The starting design was a minibinder of 84 residues, modelled with two helices against a putative MarR family transcriptional regulator from Ligilactobacillus.

Target sequence: MLDYSLNMSIDLTWFKCNMLYSRWAAKNGMGYPEMMVLYGLYAFKCSSQKEIAEHCGIVKQTVNTVVHDLEKHGLIEMTPSKTDKRSRIISLTDAGQAYAMEKIGPLLDTEKQICHQIGSDRISSAVETLDLFNVLFERNLNEV

Starting binder sequence: EAWELEGENSVAAYALDRRVNAIEYLYLDGPEPFTEEKFEEELRRAFRDFLDLEGDDAGDEERERIIRRNIRRVRRLARRRRAR

Folding the sequences together gives this model.
């Protein structure tokens, strides 16, 4: 028998949210990794593969694959970093900016509408709770 | 609550600020408060991860100095909150 304890309720909610984002990507003609890399570049203004991997929760190897595909299609460009010669600065081209606005813009609008309907107090409380969860979970990963 | 970061607000700086705030809550207000040792361990991890993400080529000694300086600042602010 399934026992829906408090911790499993957190898991069920988080897994459902992740699946809904995957369904959004598919409905809009994207793979989930592509959508998240574009989100990092367009919304978060990330400029490196490390930043995208960290802030979008996509492993570096997958980020690298998507980034090179976007470069091949002229949607991004990469230049050497002046502060770290081993890394590349990633930026959207004019075509890439237009593409990201078309694909990610509606997602951002939807997120804003949902947050507005729920209200800032409840959203802030949920974010703070997940921040605490993440600190404690990461500590457990590092200790065991 | 504010800690000293220079330059533009970035997603990395915003994420670090939220992470530090969470660590402070777990030290000051959590139902099972962090010990001083746990508090320092998590702050050190947070600042190290931030510096790693920036990818600067500062030497190990300078990175350690930056980490210690920021930990001291956070500890000072936390002590003021506890004392009131």
């Amino acid at each position: 028998m399934l026992d829906y304890s408090l911790n499993m309720s957190i898991d069920l909610t988080w897994f459902k949210c992740n699946m809904l984002y995957s369904r959004w990507a598919a409905k809009n003609g994207m793979g989930y990794p592509e959508m998240m890399v574009l989100y990092g570049l367009y919304a978060f203004k990330c400029s490196s593969q490390k930043e995208i991997a960290e802030h979008c929760g996509i492993v570096k190897q997958t980020v690298n694959t998507v980034v090179h595909d976007l470069e091949k299609h002229g949607l991004i460009e990469m230049t050497p970093s002046k502060t770290d010669k081993r890394s590349r600065i990633i930026s959207l081209t004019d075509a890439g900016q237009a593409y990201a606005m078309e694909k990610i813009g509606p997602l951002l609008d939807t997120e804003k509408q949902i947050c507005h309907q729920i209200g800032s107090d409840r959203i802030s409380s949920a974010v703070e709770t997940l921040d605490l969860f993440n600190v404690l979970f990461e500590r457990n990963l590092n200790e065991v | 609550e504010a800690w000293e970061l220079e330059g533009e607000n970035s997603v990395a700086a915003y994420a670090l600020d939220r992470r530090v705030n969470a660590i402070e809550y777990l030290y000051l207000d959590g139902p099972e408060p962090f010990t001083e040792e746990k508090f320092e361990e998590e702050l050190r991890r947070a600042f190290r991860d931030f510096l790693d993400l920036e990818g600067d080529d500062a030497g190990d000694e300078e990175r350690e100095r930056i980490i210690r300086r920021n930990i001291r600042r956070v500890r000072r602010l936390a002590r003021r909150r506890r004392a009131r």

On the binder's first helix, Ala22, Ile23, Tyr25 and Leu26 covered a hydrophobic patch formed by target Leu132, Val135 and Leu136, while Arg18 and Arg19 formed salt bridges with target Asp131 and Glu138. On the second, Lys38, Glu41 and Glu42 gathered around target Arg139, and Leu53 lay against target Lys50, Glu51 and Glu54.

All structures and effects on binding here are a model's predictions, presumably reasonable but not measured. Each mutant of the binder was compared with the template, the best design up to that point.

## Positions 19 and 45

Changing arginine 19 to lysine and arginine 45 to serine was expected to hurt. Lys19 kept the salt bridge to target Glu138. Ser45 no longer sat near the like charge of target Arg139, but also lost contact with target Asn142. The cost could not be assigned to either mutation.

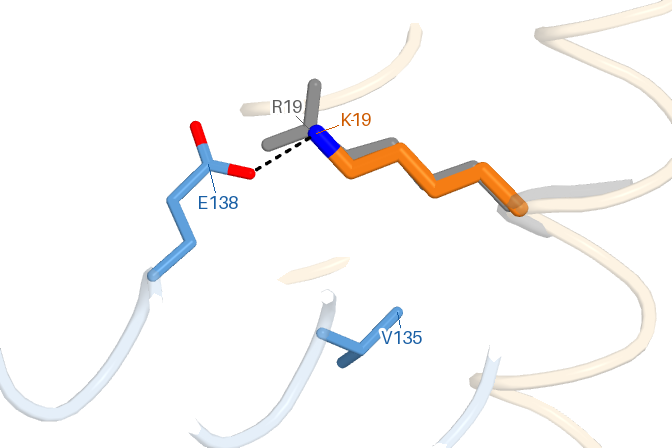
Arginine 19 to lysine beside target Val135 and Glu138, with the old side chain gray, the new one orange and target residues blue. The close-ups each come from a single predicted structure, whose polar contacts are dashed; the discussion ignores those that don't recur across predictions.

## Position 41

The mutant with glutamate 41 to lysine scored far below the template. Glu41 had formed a salt bridge with target Arg139, despite lying near target Glu143. With lysine, the binder could not be placed reliably, probably because attraction to Arg139 became repulsion.

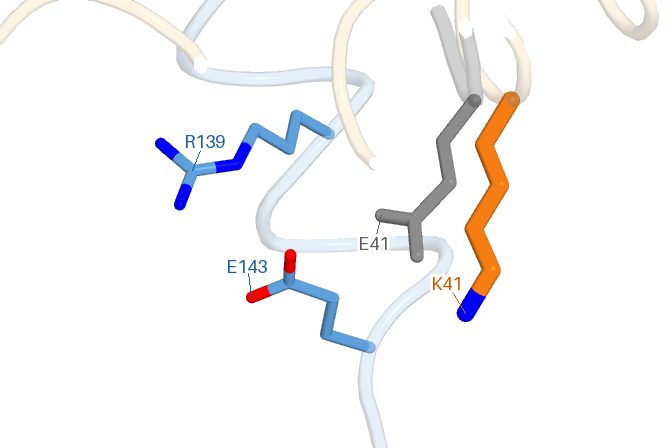
Glutamate 41 to lysine, with target Arg139 and Glu143.

## Position 26

Leucine 26 to valine was expected to hurt. Valine still touched target Leu132, Val135 and Leu136, but binder Lys38, Glu41 and Glu42 lost packing or salt bridge contacts with target Arg139. The shorter side chain may have changed how the helices settled.

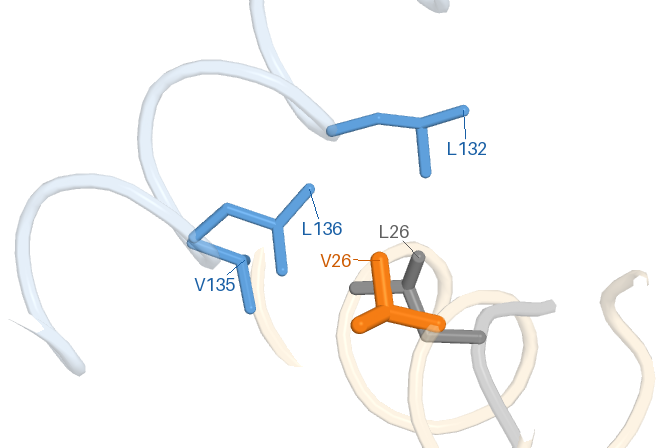
Leucine 26 to valine, with target Leu132, Val135 and Leu136.

## Positions 12 and 26

Together, alanine 12 to leucine and leucine 26 to tyrosine scored far below the template. Ala12 had only grazed target His55, whereas Leu26 had rested on the hydrophobic patch. The mutant's placement was uncertain, and either larger side chain might have crowded the interface.

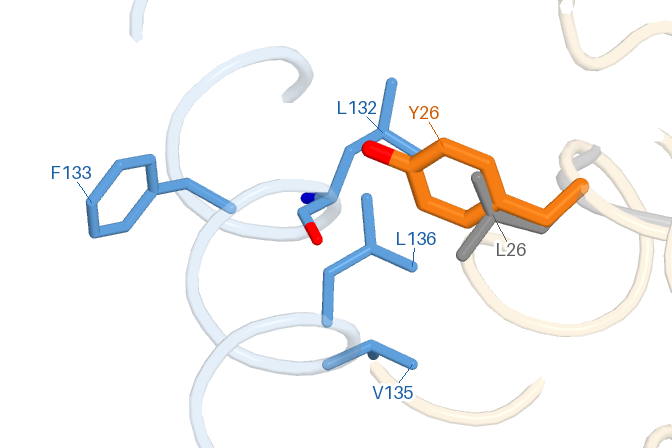
Leucine 26 to tyrosine, overlaid on the template's pose, with target Leu132, Val135 and Leu136.

## Position 22

Alanine 22 to histidine was expected to hurt badly. The alanine's methyl group had fitted against target Asp131 and Leu132, and histidine left no dependable binding arrangement. There was probably too little room for a ring.

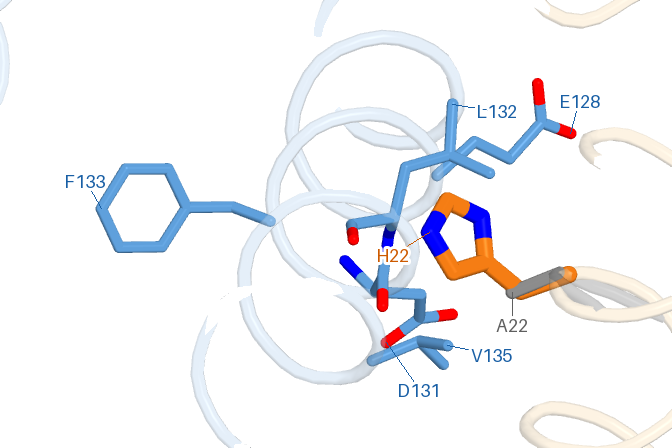
Alanine 22 to histidine, overlaid on the template's pose, with target Asp131, Leu132 and Val135.

## Position 38

With lysine 38 to valine, the mutant scored above the template and replaced it. Valine still rested against target Arg139, and binder Phe34 gained contact with target Val135. The likely benefit was keeping that packing without placing a positive charge beside the arginine.

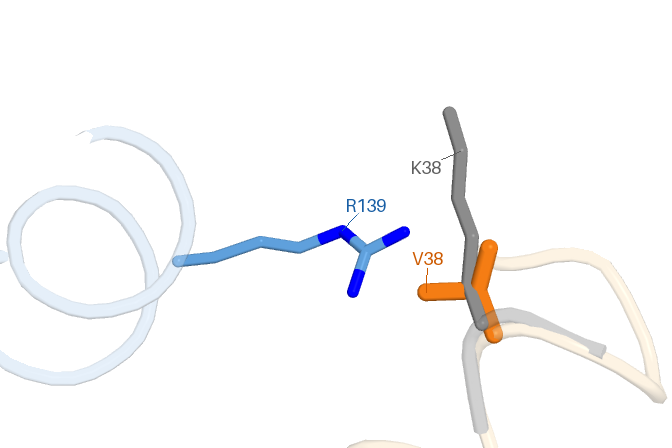
Lysine 38 to valine, with target Arg139.

## Positions 45 and 54

Arginine 45 to serine with glutamate 54 to isoleucine scored about level with the template, which was retained. The pair removed like charges near target Arg139 and Glu51, but gave up the contact with target Asn142, and neither new residue engaged the target consistently. These effects may have been small or may have cancelled.

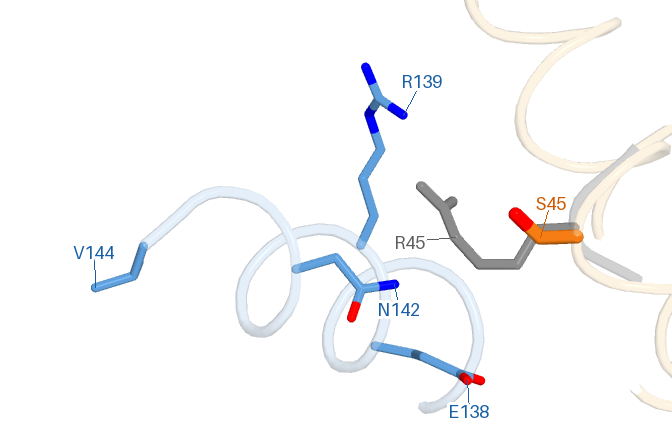
Arginine 45 to serine, with target Glu138, Arg139 and Asn142.

## Positions 12 and 58

Combining alanine 12 to serine with alanine 58 to leucine was expected to help, and both were carried forward. Where alanine had scarcely reached target His55, the serine hydrogen bonded to both His55 and Glu51, although binder Leu53 lost its contact with the latter. Loop position 58 made no lasting target contact before or after. The hydrogen bonds were a plausible explanation, but neither mutation was tested alone.

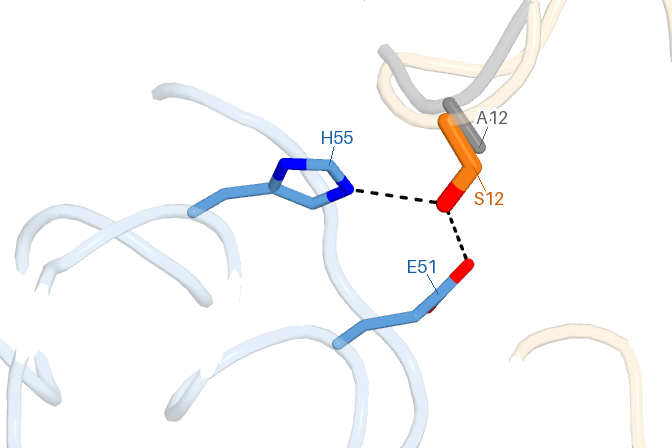
Alanine 12 to serine, with target Glu51 and His55.

## Position 42

Glutamate 42 to lysine was expected to hurt severely. Glu42 had both leaned on target Arg139 and formed a salt bridge with it, and the mutant had no well-defined placement. As at position 41, charge reversal probably set the binder against that arginine.

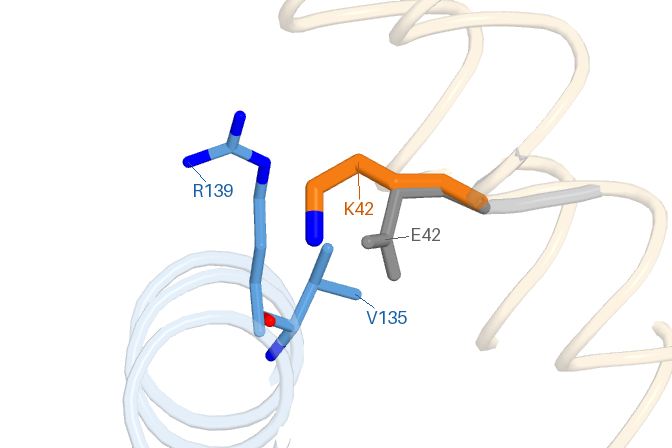
Glutamate 42 to lysine, overlaid on the template's pose, with target Val135 and Arg139.

## Positions 22 and 25

A mutant carrying alanine 22 to valine and tyrosine 25 to glutamate scored far below the template. Val22 kept alanine's contacts and also reached target Val135. Glu25 lost the tyrosine's packing on target Leu132 and brought a negative charge near target Glu128. Crowding, lost hydrophobic contact and repulsion could each have contributed.

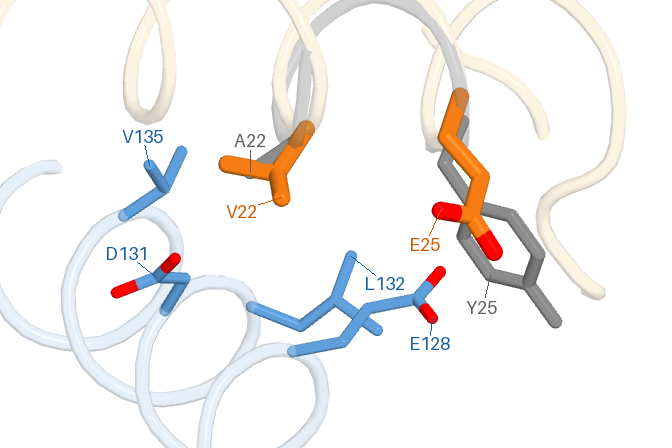
Alanine 22 to valine and tyrosine 25 to glutamate, with target Glu128, Asp131, Leu132 and Val135.

## Positions 45 and 53

Arginine 45 to threonine plus leucine 53 to lysine was expected to hurt greatly. Thr45 lost contact with target Asn142. Lys53 still touched target Glu54 but no longer Lys50, and binder Ser12 lost its hydrogen bond to target Glu51. Because serine had been tolerated at 45 in one pairing, the loss of leucine seemed the likelier cause.

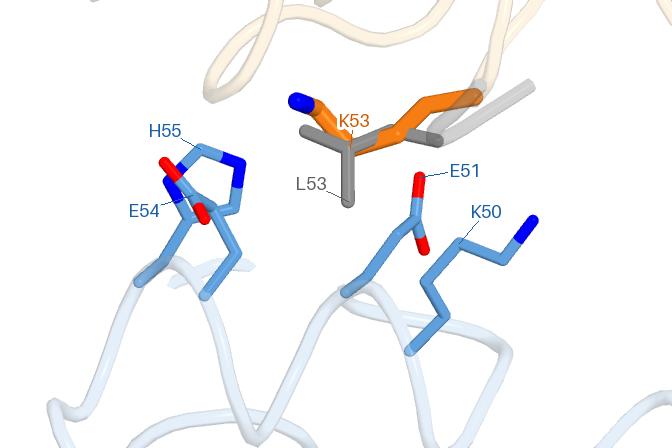
Leucine 53 to lysine, with target Lys50, Glu51 and Glu54.

## Positions 3 and 24

The pair tryptophan 3 to phenylalanine and glutamate 24 to isoleucine scored above the template and became the new one. Neither position, in a loop and the first helix respectively, touched the target consistently before or after. The contacts did not explain the gain.

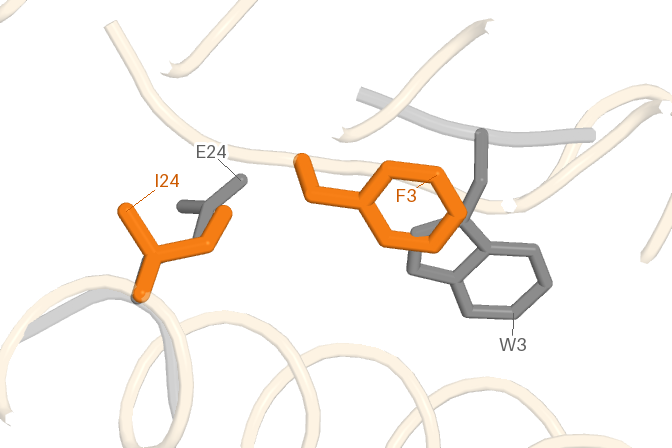
Tryptophan 3 to phenylalanine and glutamate 24 to isoleucine, with the old binder overlaid on the new pose and no target residue near enough to draw.

## Position 26

Leucine 26 to glutamate scored far below the template. Glutamate retained contact with target Leu132 but lost Val135 and Leu136, and binder Ala22 also came away from Leu132. A carboxylate is costly to strip of water and probably suited this nonpolar surface poorly.

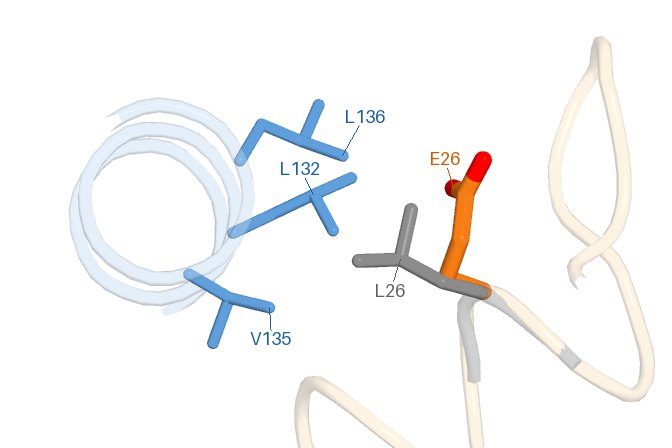
Leucine 26 to glutamate, with target Leu132, Val135 and Leu136.

## Positions 22 and 53

Changing alanine 22 to arginine and leucine 53 to glycine was expected to hurt heavily. Arg22 reached target Glu128 as well as Asp131 and Leu132, while Gly53 lost target Glu54 and only brushed Lys50. The binder shifted, and its Phe34 left target Val135. Added bulk at one site and lost packing at the other may both have mattered.

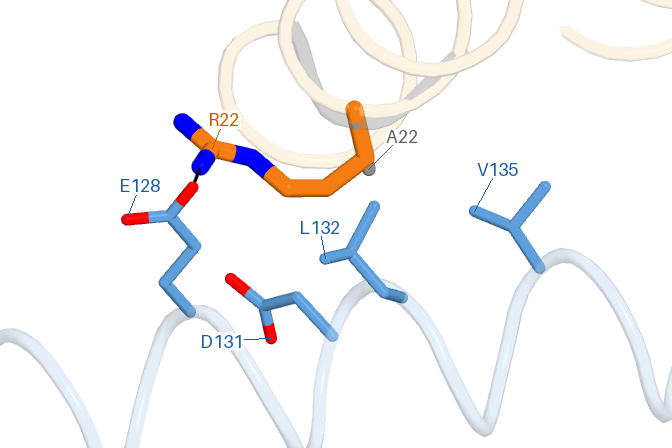
Alanine 22 to arginine, with target Glu128, Asp131 and Leu132.

## Positions 22 and 26

With alanine 22 to methionine and leucine 26 to asparagine, the mutant scored far below the template. Both original residues had met target Leu132, and no reliable arrangement emerged without them. Methionine may have been too large and asparagine too polar, though their effects were not separated.

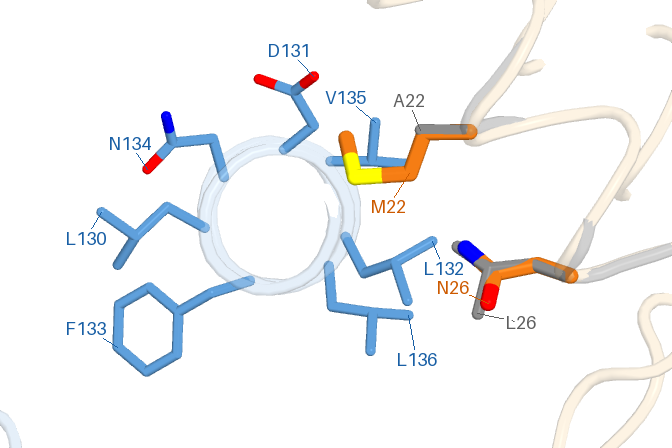
Alanine 22 to methionine and leucine 26 to asparagine, overlaid on the template's pose, with target Asp131, Leu132, Val135 and Leu136.

## Positions 22 and 42

Alanine 22 to lysine with glutamate 42 to asparagine was expected to hurt badly. The binder's position became uncertain. Lysine put a long chain where alanine had fitted against target Asp131 and Leu132, and neutral asparagine could not form the salt bridge to target Arg139. Either might have been responsible.

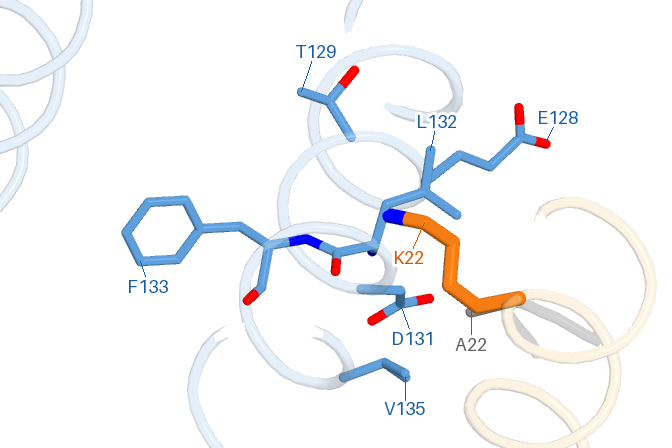
Alanine 22 to lysine, overlaid on the template's pose, with target Asp131, Leu132 and Val135.

## Positions 38 and 49

Valine 38 to glutamate and aspartate 49 to serine together scored about even with the template and were not adopted. Glu38 kept its packing on target Arg139 and added a salt bridge, while Ser49 removed a like charge near target Glu138. These apparently favorable changes brought no net gain, which the contacts left unexplained.

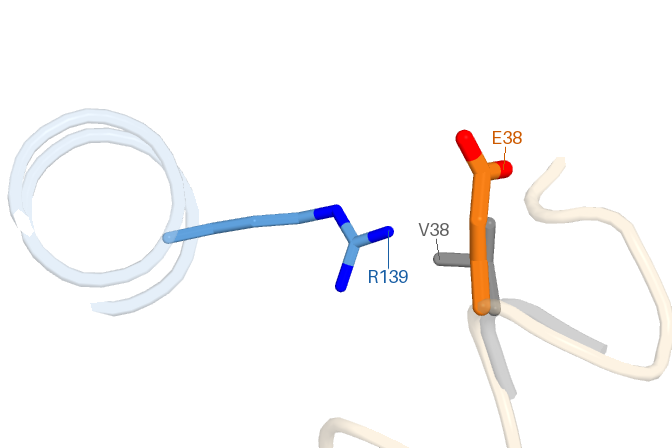
Valine 38 to glutamate, with target Arg139.

## Position 45

Arginine 45 to lysine was expected to make little difference, and the template stood. Lysine kept a positive charge near target Arg139 and lost the contact with target Asn142, suggesting that this contact contributed little.

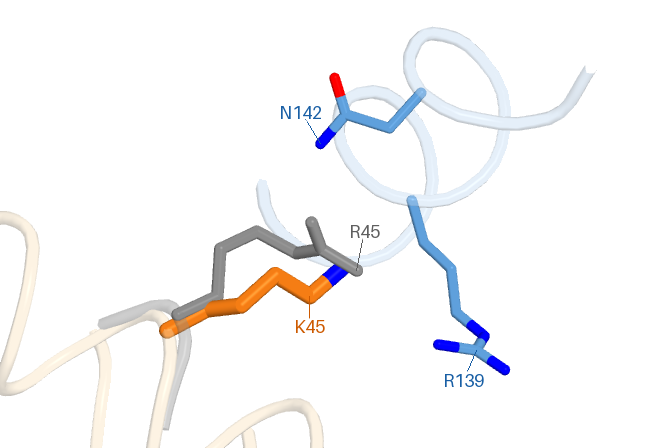
Arginine 45 to lysine, with target Arg139 and Asn142.

## Final design

The best design combined tryptophan 3 to phenylalanine, alanine 12 to serine, glutamate 24 to isoleucine, lysine 38 to valine and alanine 58 to leucine. It scored far above the starting design, and its interface was predicted with confidence.

Final binder sequence: EAFELEGENSVSAYALDRRVNAIIYLYLDGPEPFTEEVFEEELRRAFRDFLDLEGDDLGDEERERIIRRNIRRVRRLARRRRAR

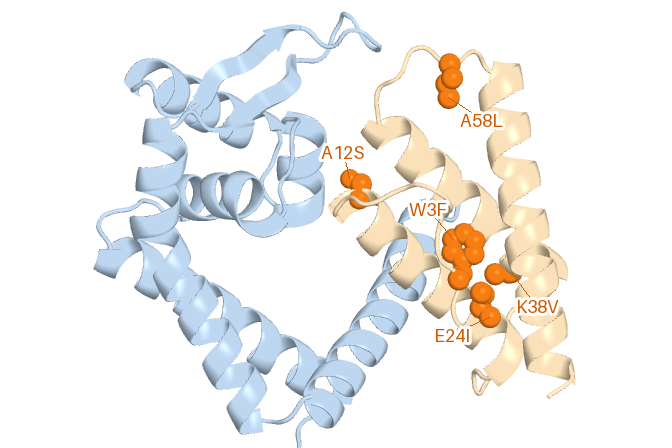
The final complex, with the target pale blue, the binder pale orange and side chains that differ from the start as orange spheres.

The predictions favored close hydrophobic packing on target Leu132, Val135 and Leu136, with leucine at binder position 26 and small alanine at 22, supported by Ile23, Tyr25 and Phe34. Every mutant with a larger residue at 22, or a shorter, aromatic or polar one at 26, scored lower, although many carried a second mutation.

Around target Arg139, they favored glutamates at binder positions 41 and 42 and valine at 38, where glutamate also appeared acceptable. Lysine was best avoided at all three, while position 45 was more permissive. Binder Arg18 and Arg19 supplied positive partners for target Asp131 and Glu138, though neither was varied alone. On weaker evidence from paired mutations, the predictions also favored a small hydrogen-bonding serine at 12, facing target Glu51 and His55, and leucine at 53 against target Lys50 and Glu54.